Client: Which surface of the target does this minibinder cover? The target is the NTR domain of human WAP, Kazal, immunoglobulin, Kunitz and NTR domain-containing protein 1.

Target sequence: CPVPRTPPCRACRLRSKLALSLCRSDFAIVGRLTEVLEEPEAAGGIARVALEDVLKDDKMGLKFLGTKYLEVTLSGMDWACPCPNMTAGDGPLVIMGEVRDGVAVLDAGSYVRAASEKRVKKILELLEKQAC

Starting binder: NLLASVRDPDSGTQLDIERIGDHLFIRIIFEDGEVLRFLLDLRLMGYSEEEIVRRLIELFLKYGPSHIIRMLRRAERSQAQ

Co-folded model of the target and the binder:
């Protein structure tokens, strides 16, 4: 995300806990942002994700249909202070969100973090333990 | 050739799934006769024909035709990449 000309965003300092985010989400994926289309007038946008792994998905059939790209609708975004930080072209991200009427949706509180082997392993452990 | 034919009781919409060669040909048939069609290459999917068909029926009946249409459009567009 380009640095805005305004002061740093304080809202980006609030972080969802991994376990809570995973439990509340309909999906959890690992992927790379290939495109982010900002729609500031609607406080939203669309992000296109090249999928590398599907960790949790009860509603979209991403894995069994072999889906390689997921368009995610962004809701409640302040593009002067984008949280979560949705920067195209960076390394893989862990992304968690909701599914509304077949559409993947993220909001400002959604869990988006750099993917690491440790983080993915923790997510898989939480799913196995049914921590929800 | 025809693998499944299932009607959603809430909407009256019908889901037909058939196999043509290495592809699934999927039709969503509305009560007014409108038909949406999807063609998916099984070689690009990681699951057996039987598992894919079973999961599509399950999601169709659980979440309805709008939900399944969005799933199928996404999958078809992904395969075209």
């Amino acid at each position: 995300c380009p640095v805005p000309r305004t002061p740093p965003c304080r809202a980006c300092r609030l972080r969802s806990k991994l376990a809570l985010s995973l439990c509340r989400s309909d999906f959890a994926i690992v992927g790379r942002l290939t495109e982010v289309l900002e729609e500031p007038e609607a406080a939203g946008g669309i992000a296109r994700v090249a999928l590398e792994d599907v960790l949790k998905d009860d509603k979209m059939g991403l894995k069994f249909l072999g889906t390689k790209y997921l368009e995610v609708t962004l809701s409640g975004m302040d593009w002067a202070c984008p949280c979560p930080n949705m920067t195209a072209g960076d390394g893989p991200l862990v992304i968690m969100g909701e599914v509304r009427d077949g559409v993947a949706v993220l909001d400002a509180g959604s869990y988006v973090r750099a993917a690491s082997e440790k983080r993915v392993k923790k997510i898989l452990e939480l799913l196995e333990k049914q921590a929800c | 050739n025809l693998l499944a034919s299932v009607r959603d009781p809430d909407s009256g919409t019908q889901l037909d799934i058939e196999r043509i060669g290495d592809h699934l040909f999927i039709r969503i048939i509305f009560e007014d006769g409108e038909v949406l069609r999807f063609l998916l290459d099984l070689r690009l999917m990681g699951y057996s024909e039987e598992e894919i068909v079973r999961r599509l029926i399950e999601l169709f009946l659980k979440y309805g035709p709008s939900h399944i249409i969005r799933m199928l459009r996404r999958a078809e567009r992904s395969q075209a990449q």

Consultant: It covers the target's stretch from Lys59 to Leu70, including hydrophobic Phe64 and Leu65, and a neighboring patch of Asp101, Gly102 and Val103. Every structure and outcome here is computed, and nothing is measured. Each step changes the binder and is compared with the parent, the best design so far.

Client: Binder Met45, in a loop, rests against target Leu65. What does p.Met45Trp do?

Consultant: Predicted binding is greatly reduced. Tryptophan meets target Lys63 instead, and binder Arg70 loses its salt bridge to target Asp101. The bulky ring probably shifts how the binder sits.

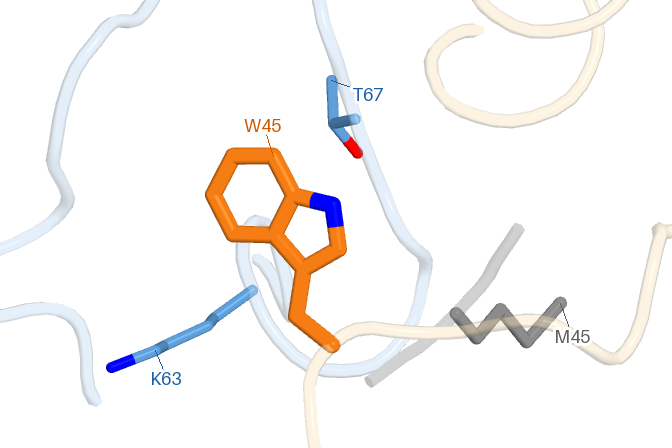
The p.Met45Trp change near target Lys63 and Thr67, with the old binder laid onto the new pose, the old side chain gray, the new orange and target residues blue. Each close-up shows one of several predicted models, with close polar atoms joined by dashes; the description keeps to bonds found in a majority of the models.

Client: Binder Leu40 grazes target Leu65, while binder Tyr47 lies against target Lys63 and Phe64. What about p.Leu40Thr with p.Tyr47Ile?

Consultant: Computed binding goes down sharply. Threonine has no lasting target contact, and isoleucine keeps only Phe64. Thinner hydrophobic cover may be responsible, but neither change can be blamed alone.

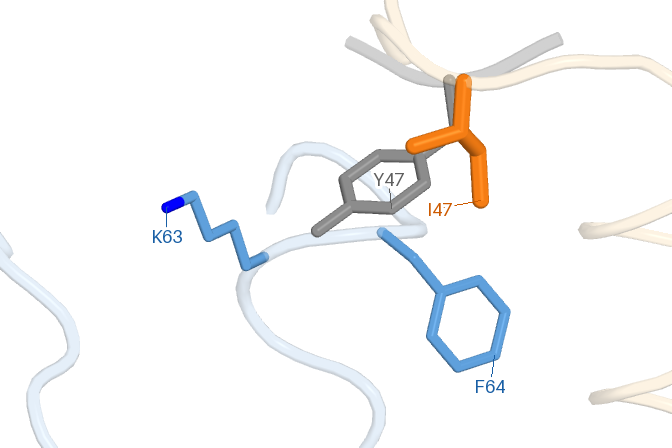
The p.Tyr47Ile change beside target Lys63 and Phe64.

Client: Suppose p.Met45Tyr and p.Tyr47Glu together replace the loop residues touching target Lys63, Phe64 and Leu65?

Consultant: The pair is predicted to diminish binding greatly. Tyrosine reaches target Leu65 and Gly66, but glutamate hardly meets Phe64. Ring bulk, a charge beside a hydrophobic patch, or both could be costly.

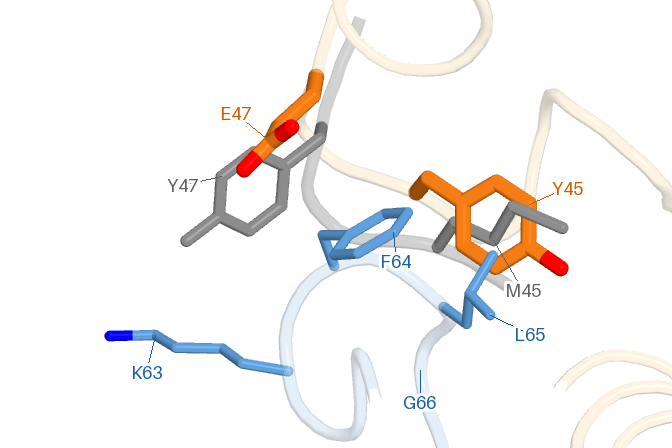
The p.Met45Tyr and p.Tyr47Glu changes with target Lys63, Phe64, Leu65 and Gly66.

Client: In the first helix, binder Ile52 touches target Phe64. How does p.Ile52Thr fare?

Consultant: Predicted binding is essentially unchanged, so the parent stays. Threonine, branched like isoleucine, still meets Phe64, and contacts gained and lost elsewhere may balance.

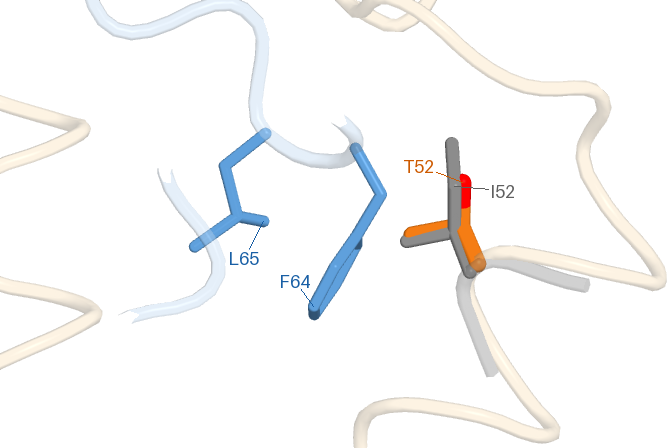
The p.Ile52Thr change near target Phe64 and Leu65.

Client: In the second helix, binder Ser78 touches target Thr67 and hydrogen-bonds to the backbone of target Lys68. And p.Ser78Val?

Consultant: That design is far less likely to bind, by the model. Its placement is too uncertain to read contacts from. Valine has no hydroxyl, so losing the hydrogen bond is a plausible cause.

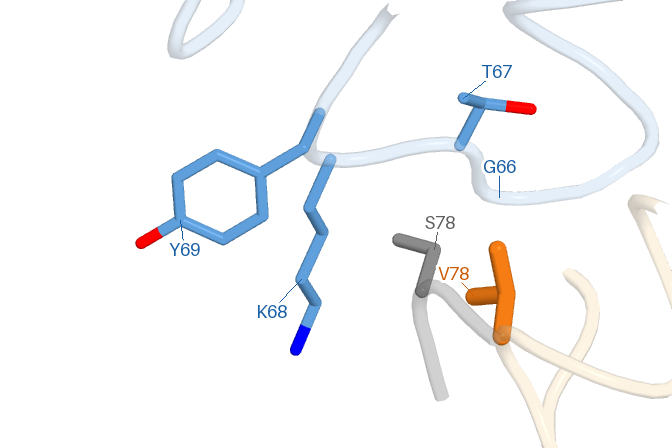
The p.Ser78Val change with target Gly66, Thr67, Lys68 and Tyr69.

Client: Back at binder Met45, against target Leu65, what happens with p.Met45Phe?

Consultant: Predicted affinity decreases steeply. Phenylalanine keeps the Leu65 contact, but binder Met71 loses its own. Taken with the tryptophan and tyrosine steps, this suggests that rigid aromatic rings fit poorly here.

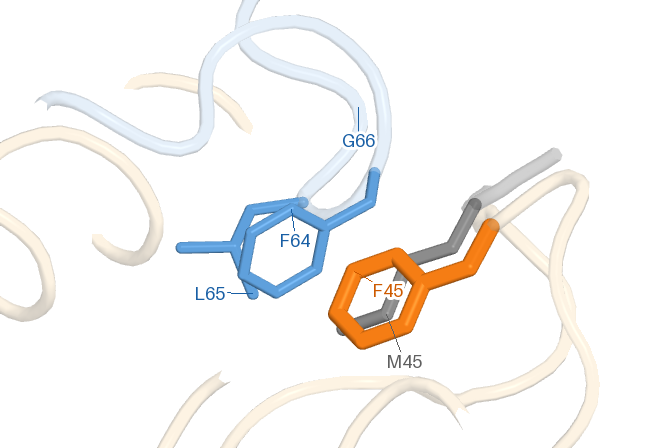
The p.Met45Phe change beside target Phe64, Leu65 and Gly66.

Client: Binder Arg55, in the first helix, lies against target Phe64. What follows from p.Arg55Phe?

Consultant: Computed binding goes down a long way. The new ring touches target Gly61 and Phe64, but binder Ile52, Leu56 and Leu59 all lose Phe64. It seems to disrupt the pocket that holds the target's ring.

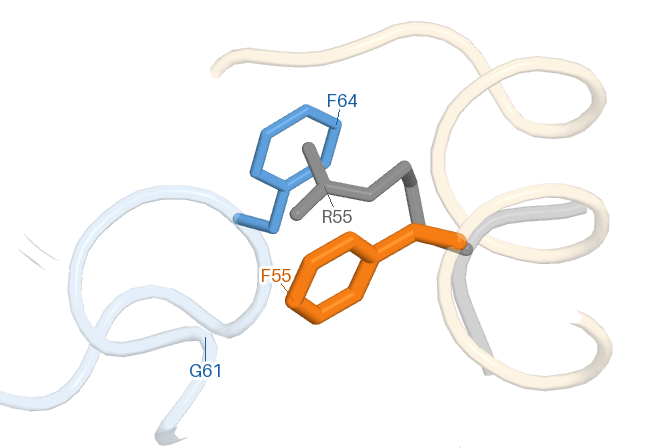
The p.Arg55Phe change with target Gly61 and Phe64.

Client: Binder Arg74, in the second helix, touches target Met60, Thr67 and Leu70 and hydrogen-bonds to the backbone of target Gly102. What of p.Arg74Gln?

Consultant: Predicted binding is slightly improved, and this becomes the parent. Glutamine keeps Leu70 and hydrogen-bonds to the backbone of target Tyr69 and Glu71. Its amide can both donate and accept, which probably suits an exposed strand edge.

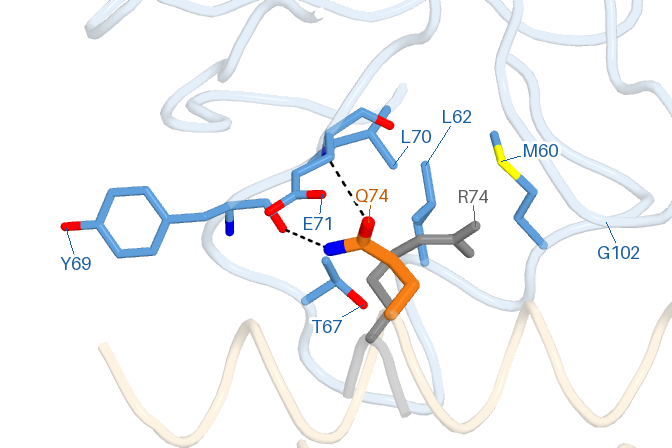
The p.Arg74Gln change among target Met60, Thr67, Tyr69, Leu70, Glu71 and Gly102.

Client: How does p.Ile52Val fare, where isoleucine meets target Phe64?

Consultant: Predicted affinity stays about level, and the change is not kept. Valine still reaches Phe64, so isoleucine's extra carbon appears dispensable.

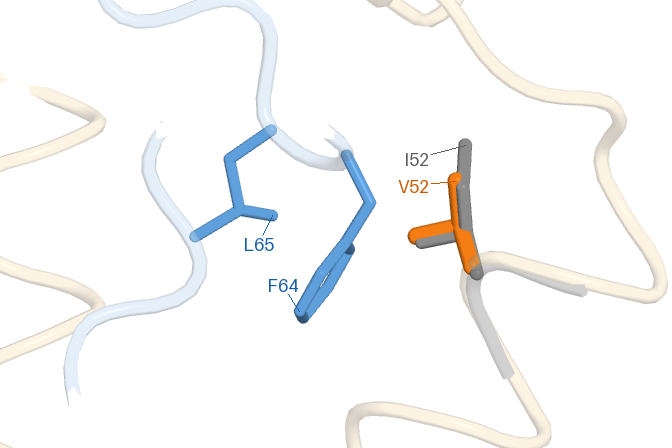
The p.Ile52Val change near target Phe64 and Leu65.

Client: And p.Tyr47Lys, replacing the ring against target Lys63 and Phe64?

Consultant: It is predicted to diminish binding. Lysine retains Phe64 but loses Lys63, and binder Arg70 loses its salt bridge to target Asp101. Repulsion between the lysines may contribute.

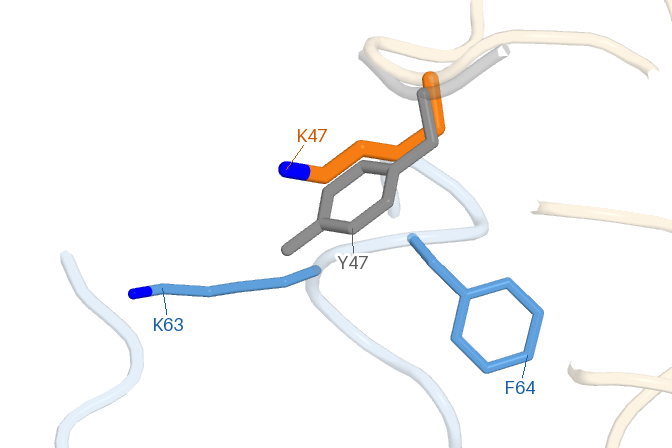
The p.Tyr47Lys change beside target Lys63 and Phe64.

Client: Binder Arg70, in the second helix, makes that salt bridge and lies across target Asp101, Gly102 and Val103. What does p.Arg70His do?

Consultant: Predicted affinity increases, giving a new parent. Histidine covers the same residues and replaces the salt bridge with hydrogen bonds to Asp101's side chain and backbone. A compact polar group may fit this loop better than a long, flexible one.

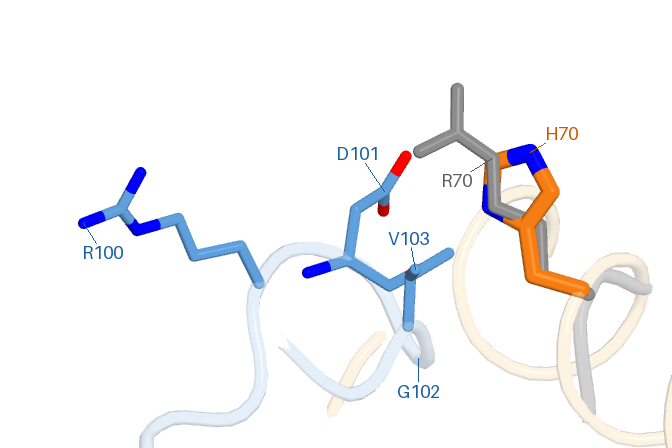
The p.Arg70His change with target Arg100, Asp101, Gly102 and Val103.

Client: Take p.Tyr47Ala with p.His70Asn, replacing both the ring on target Lys63 and Phe64 and that histidine on target Asp101. What results?

Consultant: Computed binding goes up slightly, and both changes are carried forward. Alanine touches Phe64, and binder Gly46 gains a backbone-to-backbone hydrogen bond with that residue. Asparagine keeps the bond to Asp101's backbone and touches target Gly102 and Val103. A smaller side chain may let the binder's loop settle closer, though the credit cannot be divided between the changes.

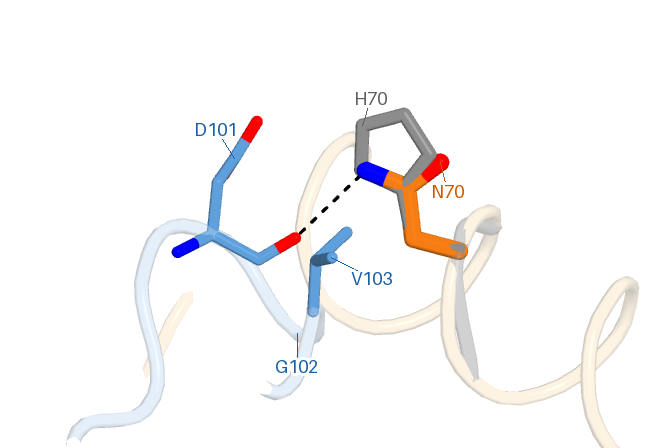
The p.His70Asn change beside target Asp101, Gly102 and Val103.

Client: In this parent, binder Met45 still contacts target Leu65. What about p.Met45Thr?

Consultant: Predicted binding is about unchanged, and methionine stays. Threonine also touches Leu65, suggesting that the contact needs no long side chain.

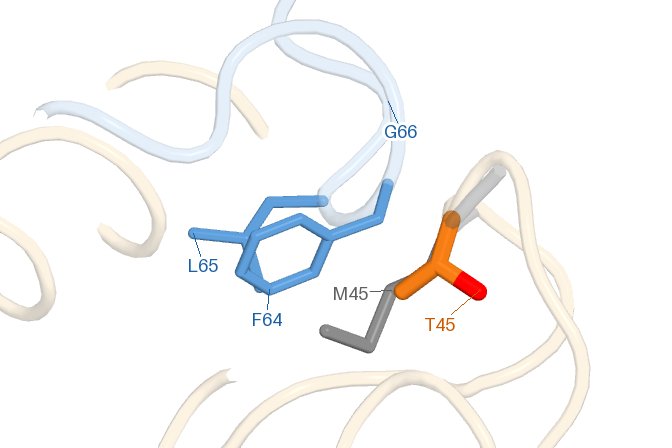
The p.Met45Thr change near target Phe64, Leu65 and Gly66.

Client: Binder Ser66, in the second helix, hydrogen-bonds to target Asp101. How does p.Ser66Lys compare?

Consultant: The design is about as likely to bind, by the model, so serine remains. Lysine forms a salt bridge with Asp101, while the backbone of binder His67 loses its bond to that residue. The exchange may cancel out.

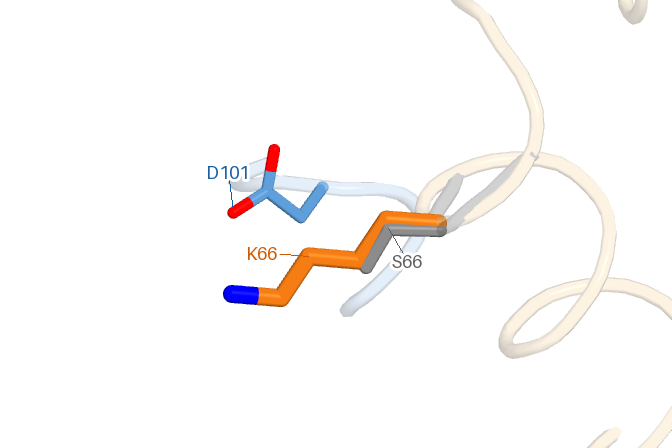
The p.Ser66Lys change with target Asp101.

Client: Farther along that helix, binder Arg77 has a salt bridge with target Glu71. What happens with p.Arg77Gly?

Consultant: Computed binding hardly moves, and the parent stands. Glycine makes no stable contact with the target. The bridge probably adds little, as is common for charge pairs exposed to water.

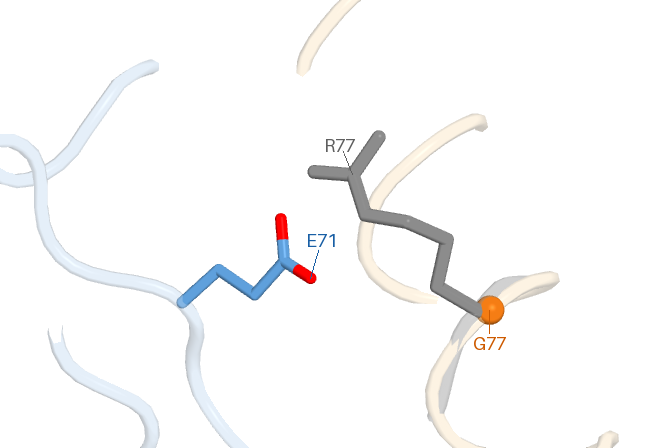
The p.Arg77Gly change beside target Glu71.

Client: Binder Ala75, on the same helix, only brushes target Leu65. And p.Ala75Trp?

Consultant: Predicted affinity is much the same, so alanine stays. Tryptophan touches target Leu65 and Thr67 and hydrogen-bonds to Leu65's backbone. However, binder Gln74 and Ser78 lose bonds to the target's backbone, perhaps offsetting the gain.

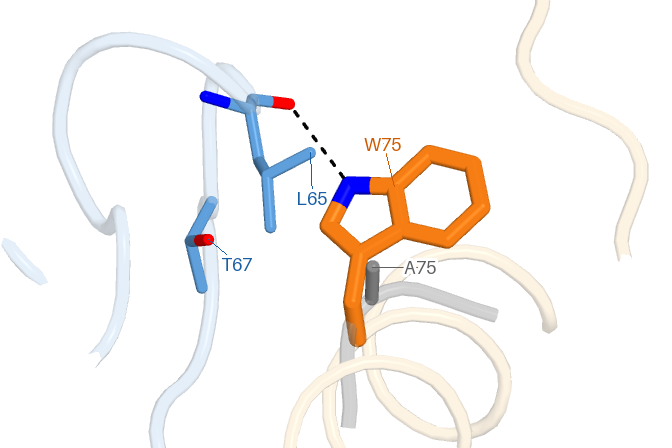
The p.Ala75Trp change with target Leu65 and Thr67.

Client: Binder Ser78 now touches target Thr67 and bonds to the backbone of target Lys68 and Tyr69. What does p.Ser78Gln do?

Consultant: It leaves predicted binding roughly unchanged and is not adopted. Glutamine preserves those bonds, although binder Gln74 loses some contacts. Alongside valine's result in an earlier parent, this suggests that hydrogen bonding matters more here than size.

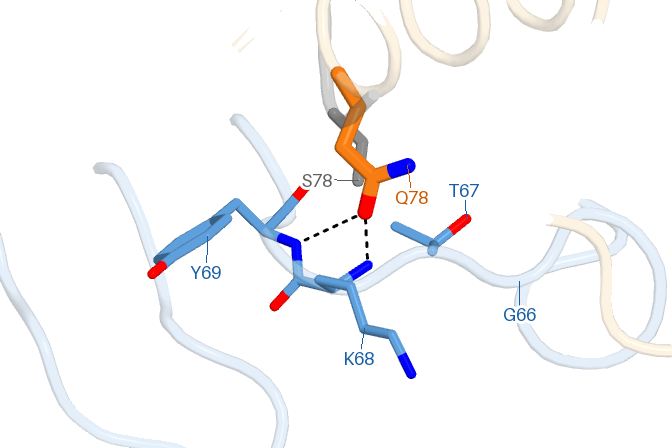
The p.Ser78Gln change near target Gly66, Thr67, Lys68 and Tyr69.

Client: What about p.Met45Leu, at the loop's contact with target Leu65?

Consultant: Computed binding holds about steady, and methionine is retained. Leucine makes the same contact, as seems reasonable for an aliphatic side chain of similar size.

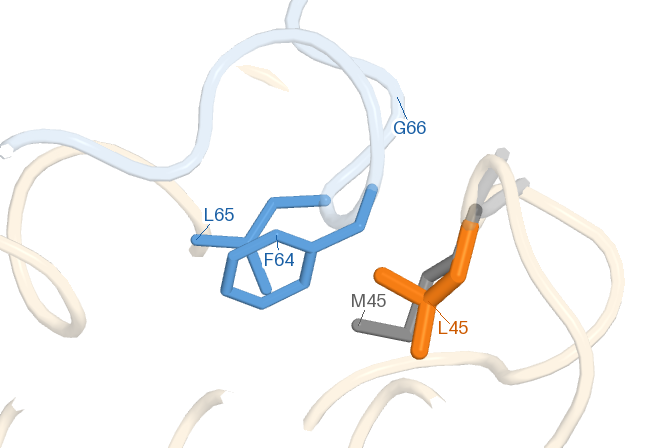
The p.Met45Leu change beside target Phe64, Leu65 and Gly66.

Client: Binder Leu59, in the first helix, touches target Phe64. How does p.Leu59Val fare?

Consultant: There is no clear shift in predicted affinity, and leucine stays. Valine has no persistent target contact, so this edge of the Phe64 pocket may contribute little.

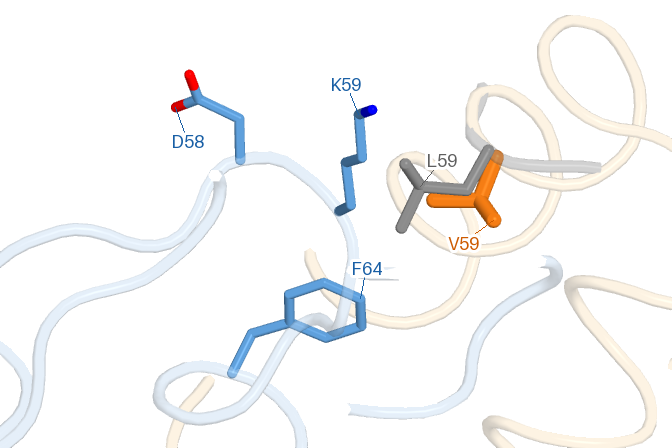
The p.Leu59Val change with target Asp58, Lys59 and Phe64.

Client: Which design comes out best overall?

Consultant: The one carrying p.Tyr47Ala, p.Arg70Asn and p.Arg74Gln relative to the start. Its predicted binding is greatly improved, and its interface is modelled with confidence.

Final binder: NLLASVRDPDSGTQLDIERIGDHLFIRIIFEDGEVLRFLLDLRLMGASEEEIVRRLIELFLKYGPSHIINMLRQAERSQAQ

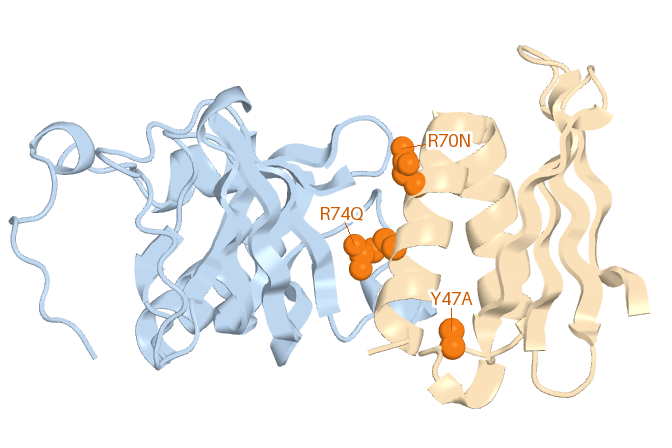
The whole final complex, with the target pale blue, the binder pale orange and side chains that differ from the start as orange spheres.

Client: So what does this target want from a binder?

Consultant: The predictions favor a hydrophobic cradle for target Phe64 and Leu65, next to polar side chains that bond to the target's backbone. Binder Ala47, Ile52, Arg55, Leu56 and Leu59 surround Phe64, while binder Gly46 bonds to its backbone. Smaller side chains are tolerated at binder positions 52 and 59. Against Leu65, binder position 45 accepts methionine, leucine or threonine.

Along the binder's second helix, they favor glutamine at 74 and serine or glutamine at 78, facing the target's backbone from Lys68 to Glu71. Histidine or asparagine at binder position 70 suits the target's Asp101 loop, which binder Ser66 and His67 also hold, though asparagine is only seen together with alanine at 47. Salt bridges from binder positions 66, 70 and 77 show no predicted advantage.

On the binder, the predictions argue against aromatic rings at 45, phenylalanine at 55, lysine at 47 and valine at 78. Isoleucine and glutamate at 47 and threonine at 40 are also suspect, but each appears only in a paired change.